Engineer: The target is a YbjN domain-containing protein from Chlamydia, possibly just one domain: MTTWTLNHNNLTKFLTHAQLEPSLERESGLIYITVPAGEHELPLFFVIRNEGEVLQLVCYFPYQIQQNQRDTTARLLHLVNRDIDIPGFGMDEEQNIIFYRLVIPCLKGEINEDLLRVYIDTIKLICDSFFHAIGLISTGNMDLDELKKQAKLENNQSDQLEP

The starting nanobody is: QVQLVETGGGLVQPGGSLRLSCTASGFFLRFFYMYWVRQAPGKGLEWLSEISKFNGKTSYADSVKGRFTISRDNAKNTLYLQMNSLQPDDTAVYFCAKAVKKAGPNLGALDYWGQGTQVTVSS

Here is the predicted structure of the unmutated complex.
């Protein structure tokens, strides 16, 4: 079990050795990797806070929330968050952007490498799994009731989206 | 309600400069490969320039390299084409376009196009 001090250099080293191809976004200076979702790639940002005592992972979605879809989108995100093991999704109503955000407390400014990898893999799965549905609802290209019907039909073979 | 709207075209004398703008709505530009393409009167479409999603790496057709500069402002969700040393054969309708995956010069891979803006270079 490998634990290291959470700082920019160690995080970059870990991501590089894990072959996740970290980069910096020029505007923010934040470390990010790209994760696949549908046919897109999404940026997953790593934000070190409180001098290494908090690591925030934030994955952003590419489509703007349509004004008349804000309430419906919020309802969808609530339903999704209820059903996933590590919530969750959120939305910034001022910028009309959807994100998945995970905040990891790092005791004594240290992080476990294996746990971080599990979180990264979990975020990749969750974002990819819900990317299409979130896109359709947020842009007004599918009705929430229709999505629920479709999810129930698909879940007859599994117990993923039923209460 | 995906939209790309080009502005900044017009009439300019040979040797002059123009800056074209392309404002996006319905999506955030930085997630996509963005392109400038032009169509001269009676001619086919010509790929001009690409800016990559996220890291902003740029590339140019040989016909405009050194004279044109693609850039973007993520806060304004706007793509730019700075055009310098314009000549009469730069006269065309200029389009911005997007792609999910890198298209390079393959215009068939561009998944959405603006309406275009006319640039006329004439004495």
């Amino acid at each position: 079990m490998t634990t290291w001090t959470l700082n920019h250099n160690n995080l970059t080293k870990f991501l590089t050795h894990a072959q996740l191809e970290p980069s910096l976004e020029r505007e923010s200076g934040l470390i990010y990797i790209t994760v696949p979702a549908g046919e897109h790639e999404l940026p997953l940002f790593f934000v070190i806070r409180n001098e290494g005592e908090v690591l925030q992972l934030v994955c952003y979605f590419p489509y703007q929330i349509q004004q008349n879809q804000r309430d419906t989108t919020a309802r969808l995100l609530h339903l999704v968050n209820r059903d996933i093991d590590i919530p969750g999704f959120g939305m910034d109503e001022e910028q009309n952007i959807i994100f998945y955000r995970l905040v990891i407390p790092c005791l004594k400014g240290e992080i476990n490498e294996d746990l971080l990898r599990v979180y990264i893999d979990t975020i990749k799965l969750i974002c990819d799994s819900f990317f299409h549905a979130i896109g359709l609802i947020s842009t007004g290209n599918m009705d929430l009731d229709e999505l629920k019907k479709q999810a129930k039909l698909e879940n007859n073979q599994s117990d993923q989206l039923e209460p | 309600q995906v939209q790309l709207v080009e502005t900044g075209g017009g009439l300019v004398q040979p040797g002059g400069s123009l800056r074209l703008s392309c404002t996006a709505s319905g999506f955030f530009l930085r997630f996509f490969y963005m392109y400038w393409v032009r169509q001269a009167p009676g001619k086919g479409l010509e790929w001009l320039s690409e800016i990559s999603k996220f890291n902003g790496k740029t590339s140019y057709a040989d016909s405009v390299k050194g004279r044109f500069t693609i850039s973007r402002d993520n806060a304004k969700n706007t793509l730019y084409l700075q055009m310098n040393s314009l000549q009469p054969d730069d006269t065309a309708v200029y389009f911005c376009a997007k792609a999910v995956k890198k298209a390079g010069p393959n215009l068939g891979a561009l998944d959405y196009w603006g309406q275009g803006t006319q640039v006329t270079v004439s004495s």

Where does it sit?

Analyst: Against target strands bearing Y32, E41 to P43, Y60 and F61, and the loop from P62 to Q64. The binder's F28 and F31 in CDR1 lie around target P62. In CDR2, F54 rests on the strands and K53 pairs with target E41. Every structure and binding effect here is computed, not measured. Numbering is sequential along each chain, not an antibody scheme.

Engineer: What happens with F28L, R30S and F31V in CDR1, plus N55Y in CDR2?

Analyst: The modelled interface deteriorates sharply, leaving no reliable pose. Valine probably cannot cover target P43, Y60, F61 and P62 as F31 does, but no single swap can be blamed.

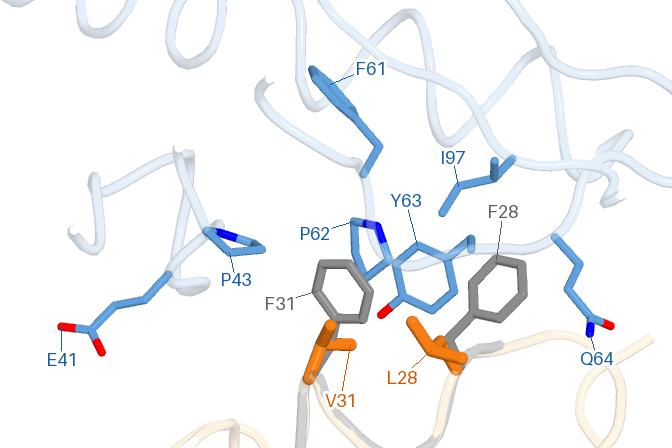
F28L and F31V laid onto the earlier pose near target P43, F61 and P62, with old side chains gray, new ones orange and target residues blue. The close-ups each come from a single predicted structure, whose polar contacts are dashed; some don't hold up in repeat predictions, and the text doesn't count them.

Engineer: And F32N in CDR1 with F54R?

Analyst: That candidate is strongly disfavored by the calculation and cannot be placed with confidence. Binder F32 lies against target H40, P62 and Y63, and F54 against target Y32, T34 and E41 to P43. Polar replacements plausibly forfeit that hydrophobic packing.

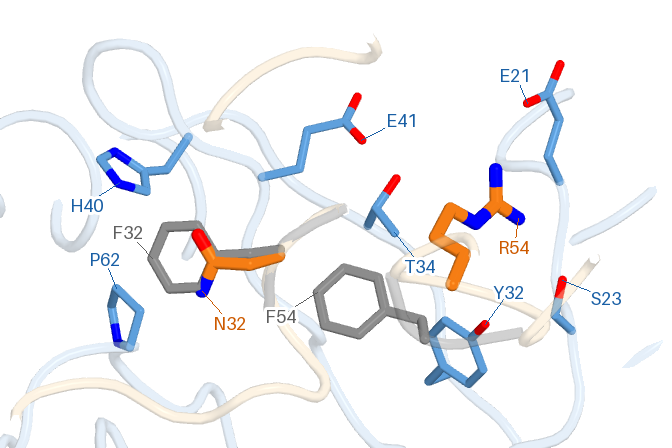
F54R and F32N laid onto the earlier pose near target Y32, T34, H40 and P62.

Engineer: What about F32L alone?

Analyst: It is a far better predicted binder and becomes the template, the design that further swaps build on. Leucine only grazes target H40 and leaves P62 and Y63, while binder F27 gains contact with H40 and P62. The swap may let CDR1 settle differently.

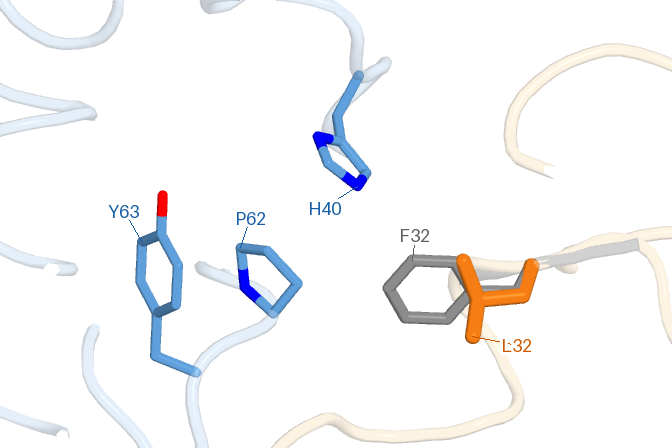
F32L beside target H40, P62 and Y63.

Engineer: How do F28I and N55P fare with V100S and G104S in CDR3?

Analyst: They are predicted to be highly deleterious, and no dependable pose emerges. In the template, F28 packs along target P62 to Q64, N96 and I97, and V100 meets H40. Losing that packing could matter, as could proline constraining the CDR2 backbone.

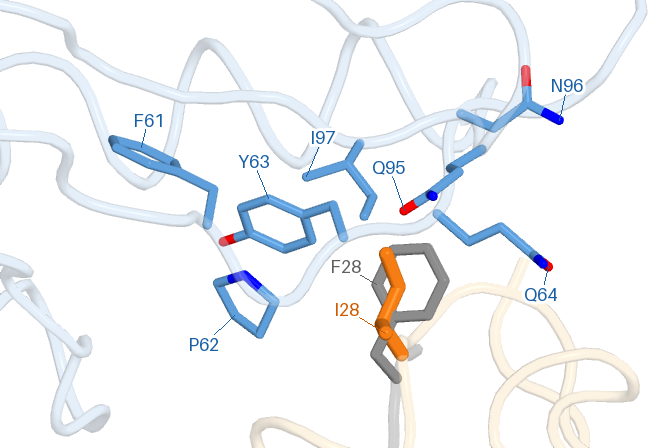
F28I beside target P62, Y63, Q64 and I97.

Engineer: Take F28L, with S52E and N55S in CDR2 and P105R in CDR3.

Analyst: The modelled interface improves, and all four enter the template. L28 keeps target P62 and I97 but loses the backbone hydrogen bond to P62, and the binder's G26, F27 and V100 also shed contacts. In exchange, S55 makes backbone hydrogen bonds to target R26 and Y32, binder R30 settles against F45 and Y60, and framework R72 forms a salt bridge with E25. E52 and R105 make no lasting contact. The gains seem to outweigh the losses, though no swap is isolated.

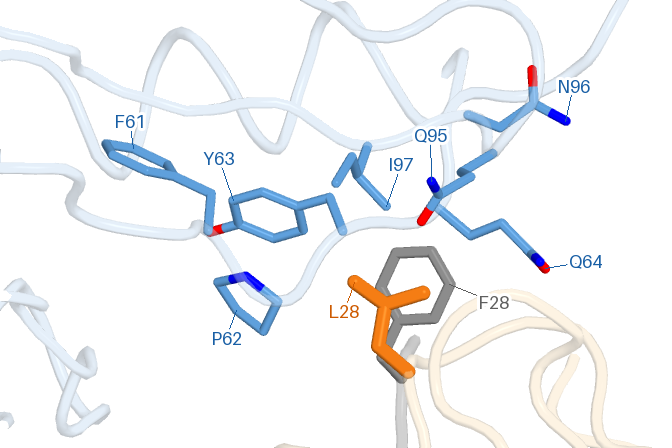
F28L beside target P62, Y63 and I97.

Engineer: What do L28I and S55N do?

Analyst: They are predicted to be about neutral, so the template stays. I28 adds target Y63, and N55 keeps both backbone bonds while leaning on target Y32, but binder F27 loses H40 and P62. Those bonds evidently do not require serine.

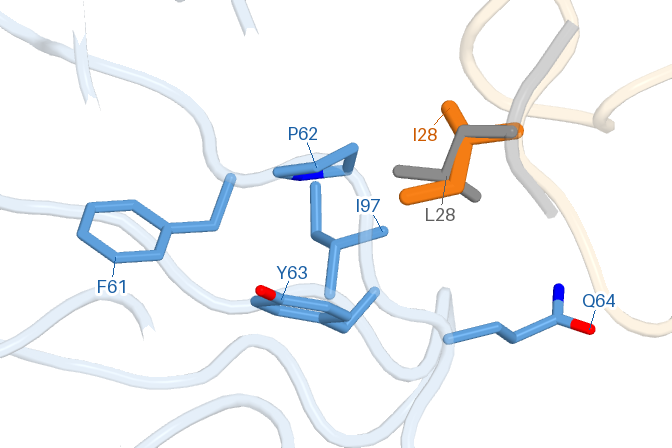
L28I near target P62, Y63 and I97.

Engineer: And L28R with R30Y?

Analyst: This candidate is expected to be a weaker binder. R28 gains hydrogen bonds to the backbone of target F61 and P62, but Y30 gives up arginine's salt bridge to E25 and its packing against F45 and Y60. Binder R72 also loses E25, and S55 its bond to R26. That suggests the acidic E25 wants positive partners.

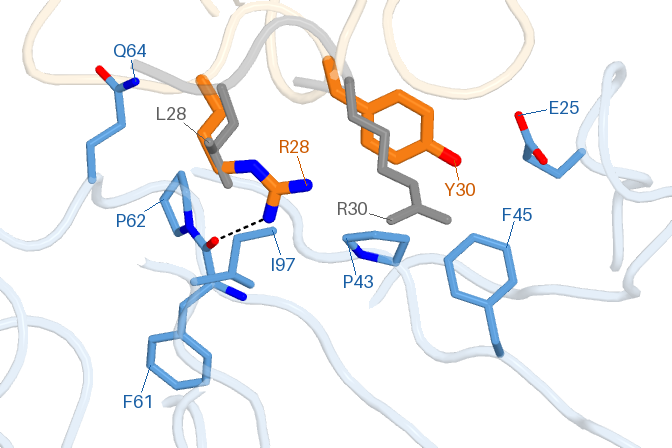
L28R and R30Y with target E25, F45, F61 and P62.

Engineer: What of F54Y and T58D, both in CDR2?

Analyst: The calculation strongly disfavors them. Y54 hydrogen-bonds to the backbone of target E41, and D58 turns a hydrogen bond with target R26 into a salt bridge. However, the ring no longer packs against E41 and L42, and binder K53 loses its salt bridge to E41. The added hydroxyl may disturb a close fit, though D58 could contribute.

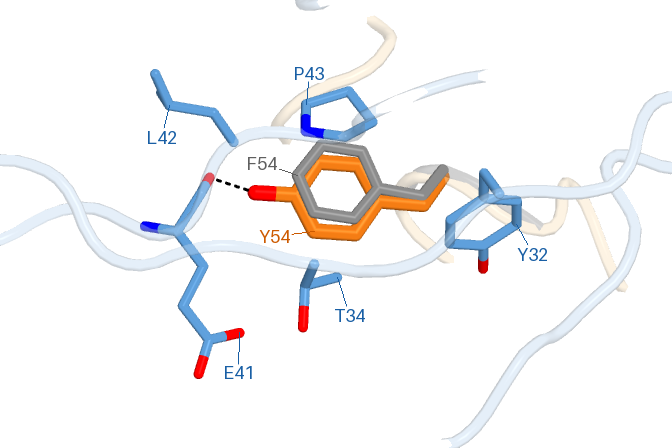
F54Y among target Y32, T34, E41 and P43.

Engineer: And F54T by itself?

Analyst: It is a far poorer predicted binder. Threonine still reaches target Y32 and P43 but not T34, E41 or L42, and binder F31 loses L42 too. Here the cost belongs to one swap, probably because a small polar side chain cannot span the surface the ring covers.

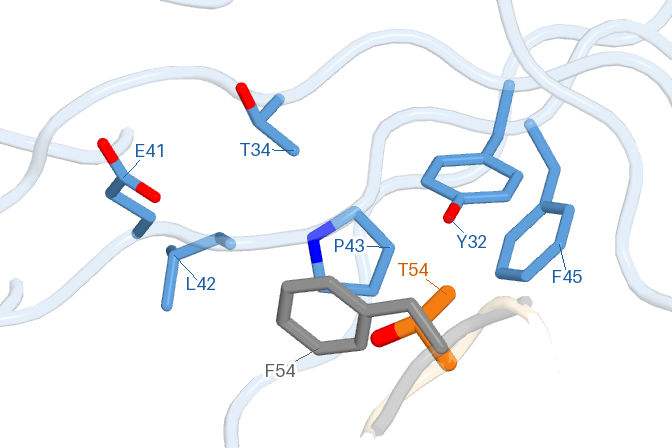
F54T among target Y32, T34, L42 and P43.

Engineer: Suppose the binder takes L32Y and V100S.

Analyst: The pair is predicted to be beneficial and joins the template. Neither position holds a steady target contact before or after. Binder L28 gains target Y63 while F27 loses H40 and P62, so the contacts do not really explain the improvement.

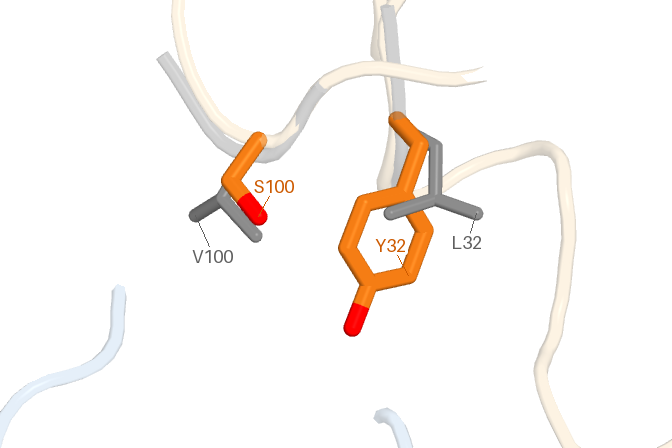
L32Y and V100S, with no target residue near enough to draw.

Engineer: How about F54L with S55M?

Analyst: The modelled interface deteriorates badly, with no trustworthy placement. Leucine is hydrophobic but lacks the flat face F54 offers target Y32 and P43. Methionine might also crowd the spot where S55 bonds to the target.

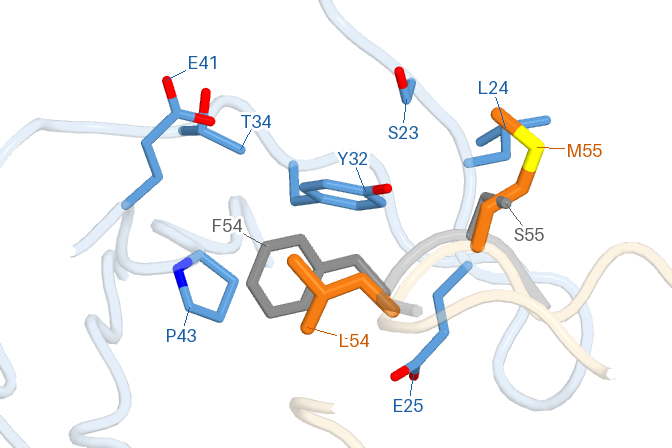
S55M and F54L near target E25, Y32, T34 and P43.

Engineer: What about F27S and F31M in CDR1, with I51Y and F54V in CDR2?

Analyst: That is expected to be a much weaker binder, and its pose is uncertain. F27 and I51 only brush the target, whereas F31 and F54 both pack around target P43. Removing those two rings is the likelier cause.

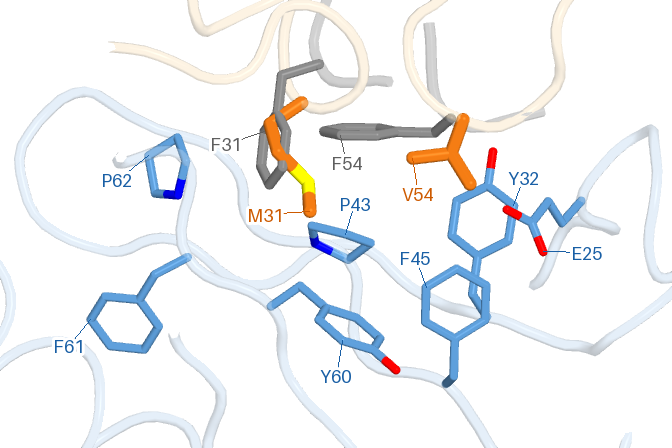
F31M and F54V near target Y32, P43, Y60 and F61.

Engineer: And L28K, with K53R, G56L and K57G in CDR2?

Analyst: They are heavily disfavored by the calculation, and the nanobody adopts a different pose. K28 meets target Q95 instead of the patch around P62. R53 trades the E41 salt bridge for contact with P43 and P62, L56 lands on target Y32 and P43, and G57 loses R26. With the whole binder shifted, the individual effects cannot be separated.

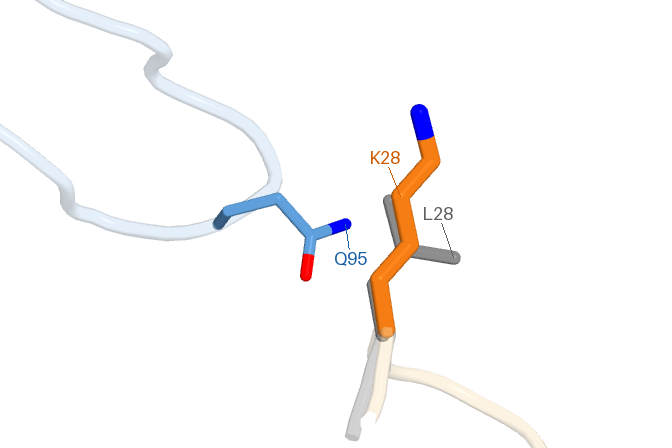
L28K near target Q95, with the old binder laid onto the new pose.

Engineer: What comes of L28Y, K53S and S55E, plus A103S in CDR3?

Analyst: A much poorer predicted binder, without a convincing pose. Serine cannot replace K53's salt bridge to target E41, and E55 adds negative charge near an already acidic surface. Either may hurt, as may the bulk of Y28. A103 has no stable contact to lose.

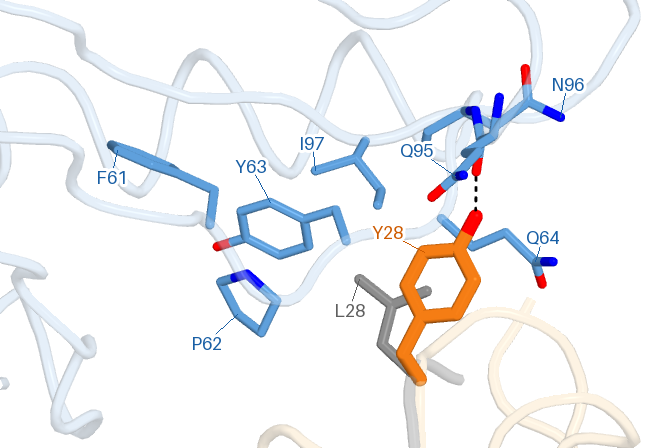
L28Y near target P62, Y63, Q64 and I97.

Engineer: And Y32F with S55D on the binder?

Analyst: They are predicted to be deleterious, so the template stands. Binder F32 stays clear of the target. D55 keeps both backbone bonds and adds packing against target Y32, but binder R72 loses its salt bridge to E25. Aspartate may upset that charge pairing, though the lost hydroxyl at position 32 could also matter.

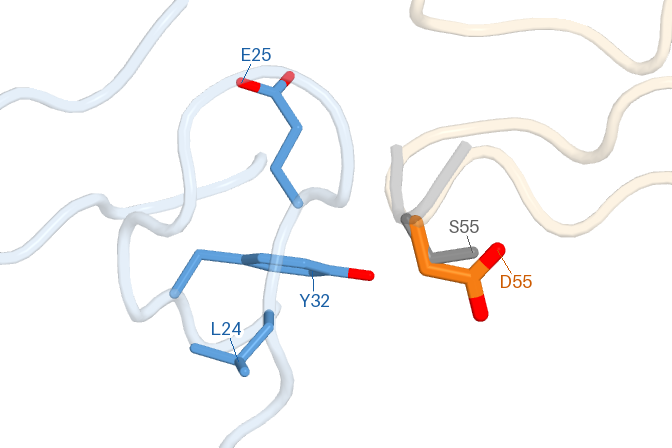
S55D beside target L24, E25 and Y32.

Engineer: Which design comes out best?

Analyst: The current template, carrying F28L, F32Y, S52E, N55S, V100S and P105R. It is a far better predicted binder than the start, with a confidently modelled interface. Its sequence is: QVQLVETGGGLVQPGGSLRLSCTASGFLLRFYYMYWVRQAPGKGLEWLSEIEKFSGKTSYADSVKGRFTISRDNAKNTLYLQMNSLQPDDTAVYFCAKASKKAGRNLGALDYWGQGTQVTVSS

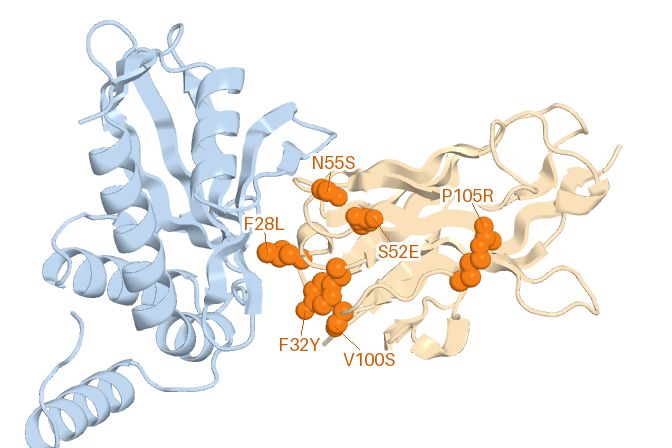
The final complex, with the target pale blue, the binder pale orange and side chains that differ from the start as orange spheres.

Engineer: So what does this target want from a binder?

Analyst: The predictions favor phenylalanines at binder positions 31 and 54, covering the strands around target P43. The case is firmest for F54, since F31 changes only alongside other swaps. Beside them, an aliphatic side chain at 28, leucine or isoleucine, suits target P62 and I97.

Around that core they favor positive charges facing the target's glutamates: R30 with E25, K53 with E41, and R72 with E25 and E27. A small neutral residue at 55, serine or asparagine, accommodates backbone bonds to target R26 and Y32. At binder position 32, leucine or tyrosine appears preferable to phenylalanine despite little direct contact.

They argue against replacing F54, even with tyrosine or leucine, against acidic or bulky residues at 55, and against breaking those salt bridges, although most of that evidence comes from combined swaps.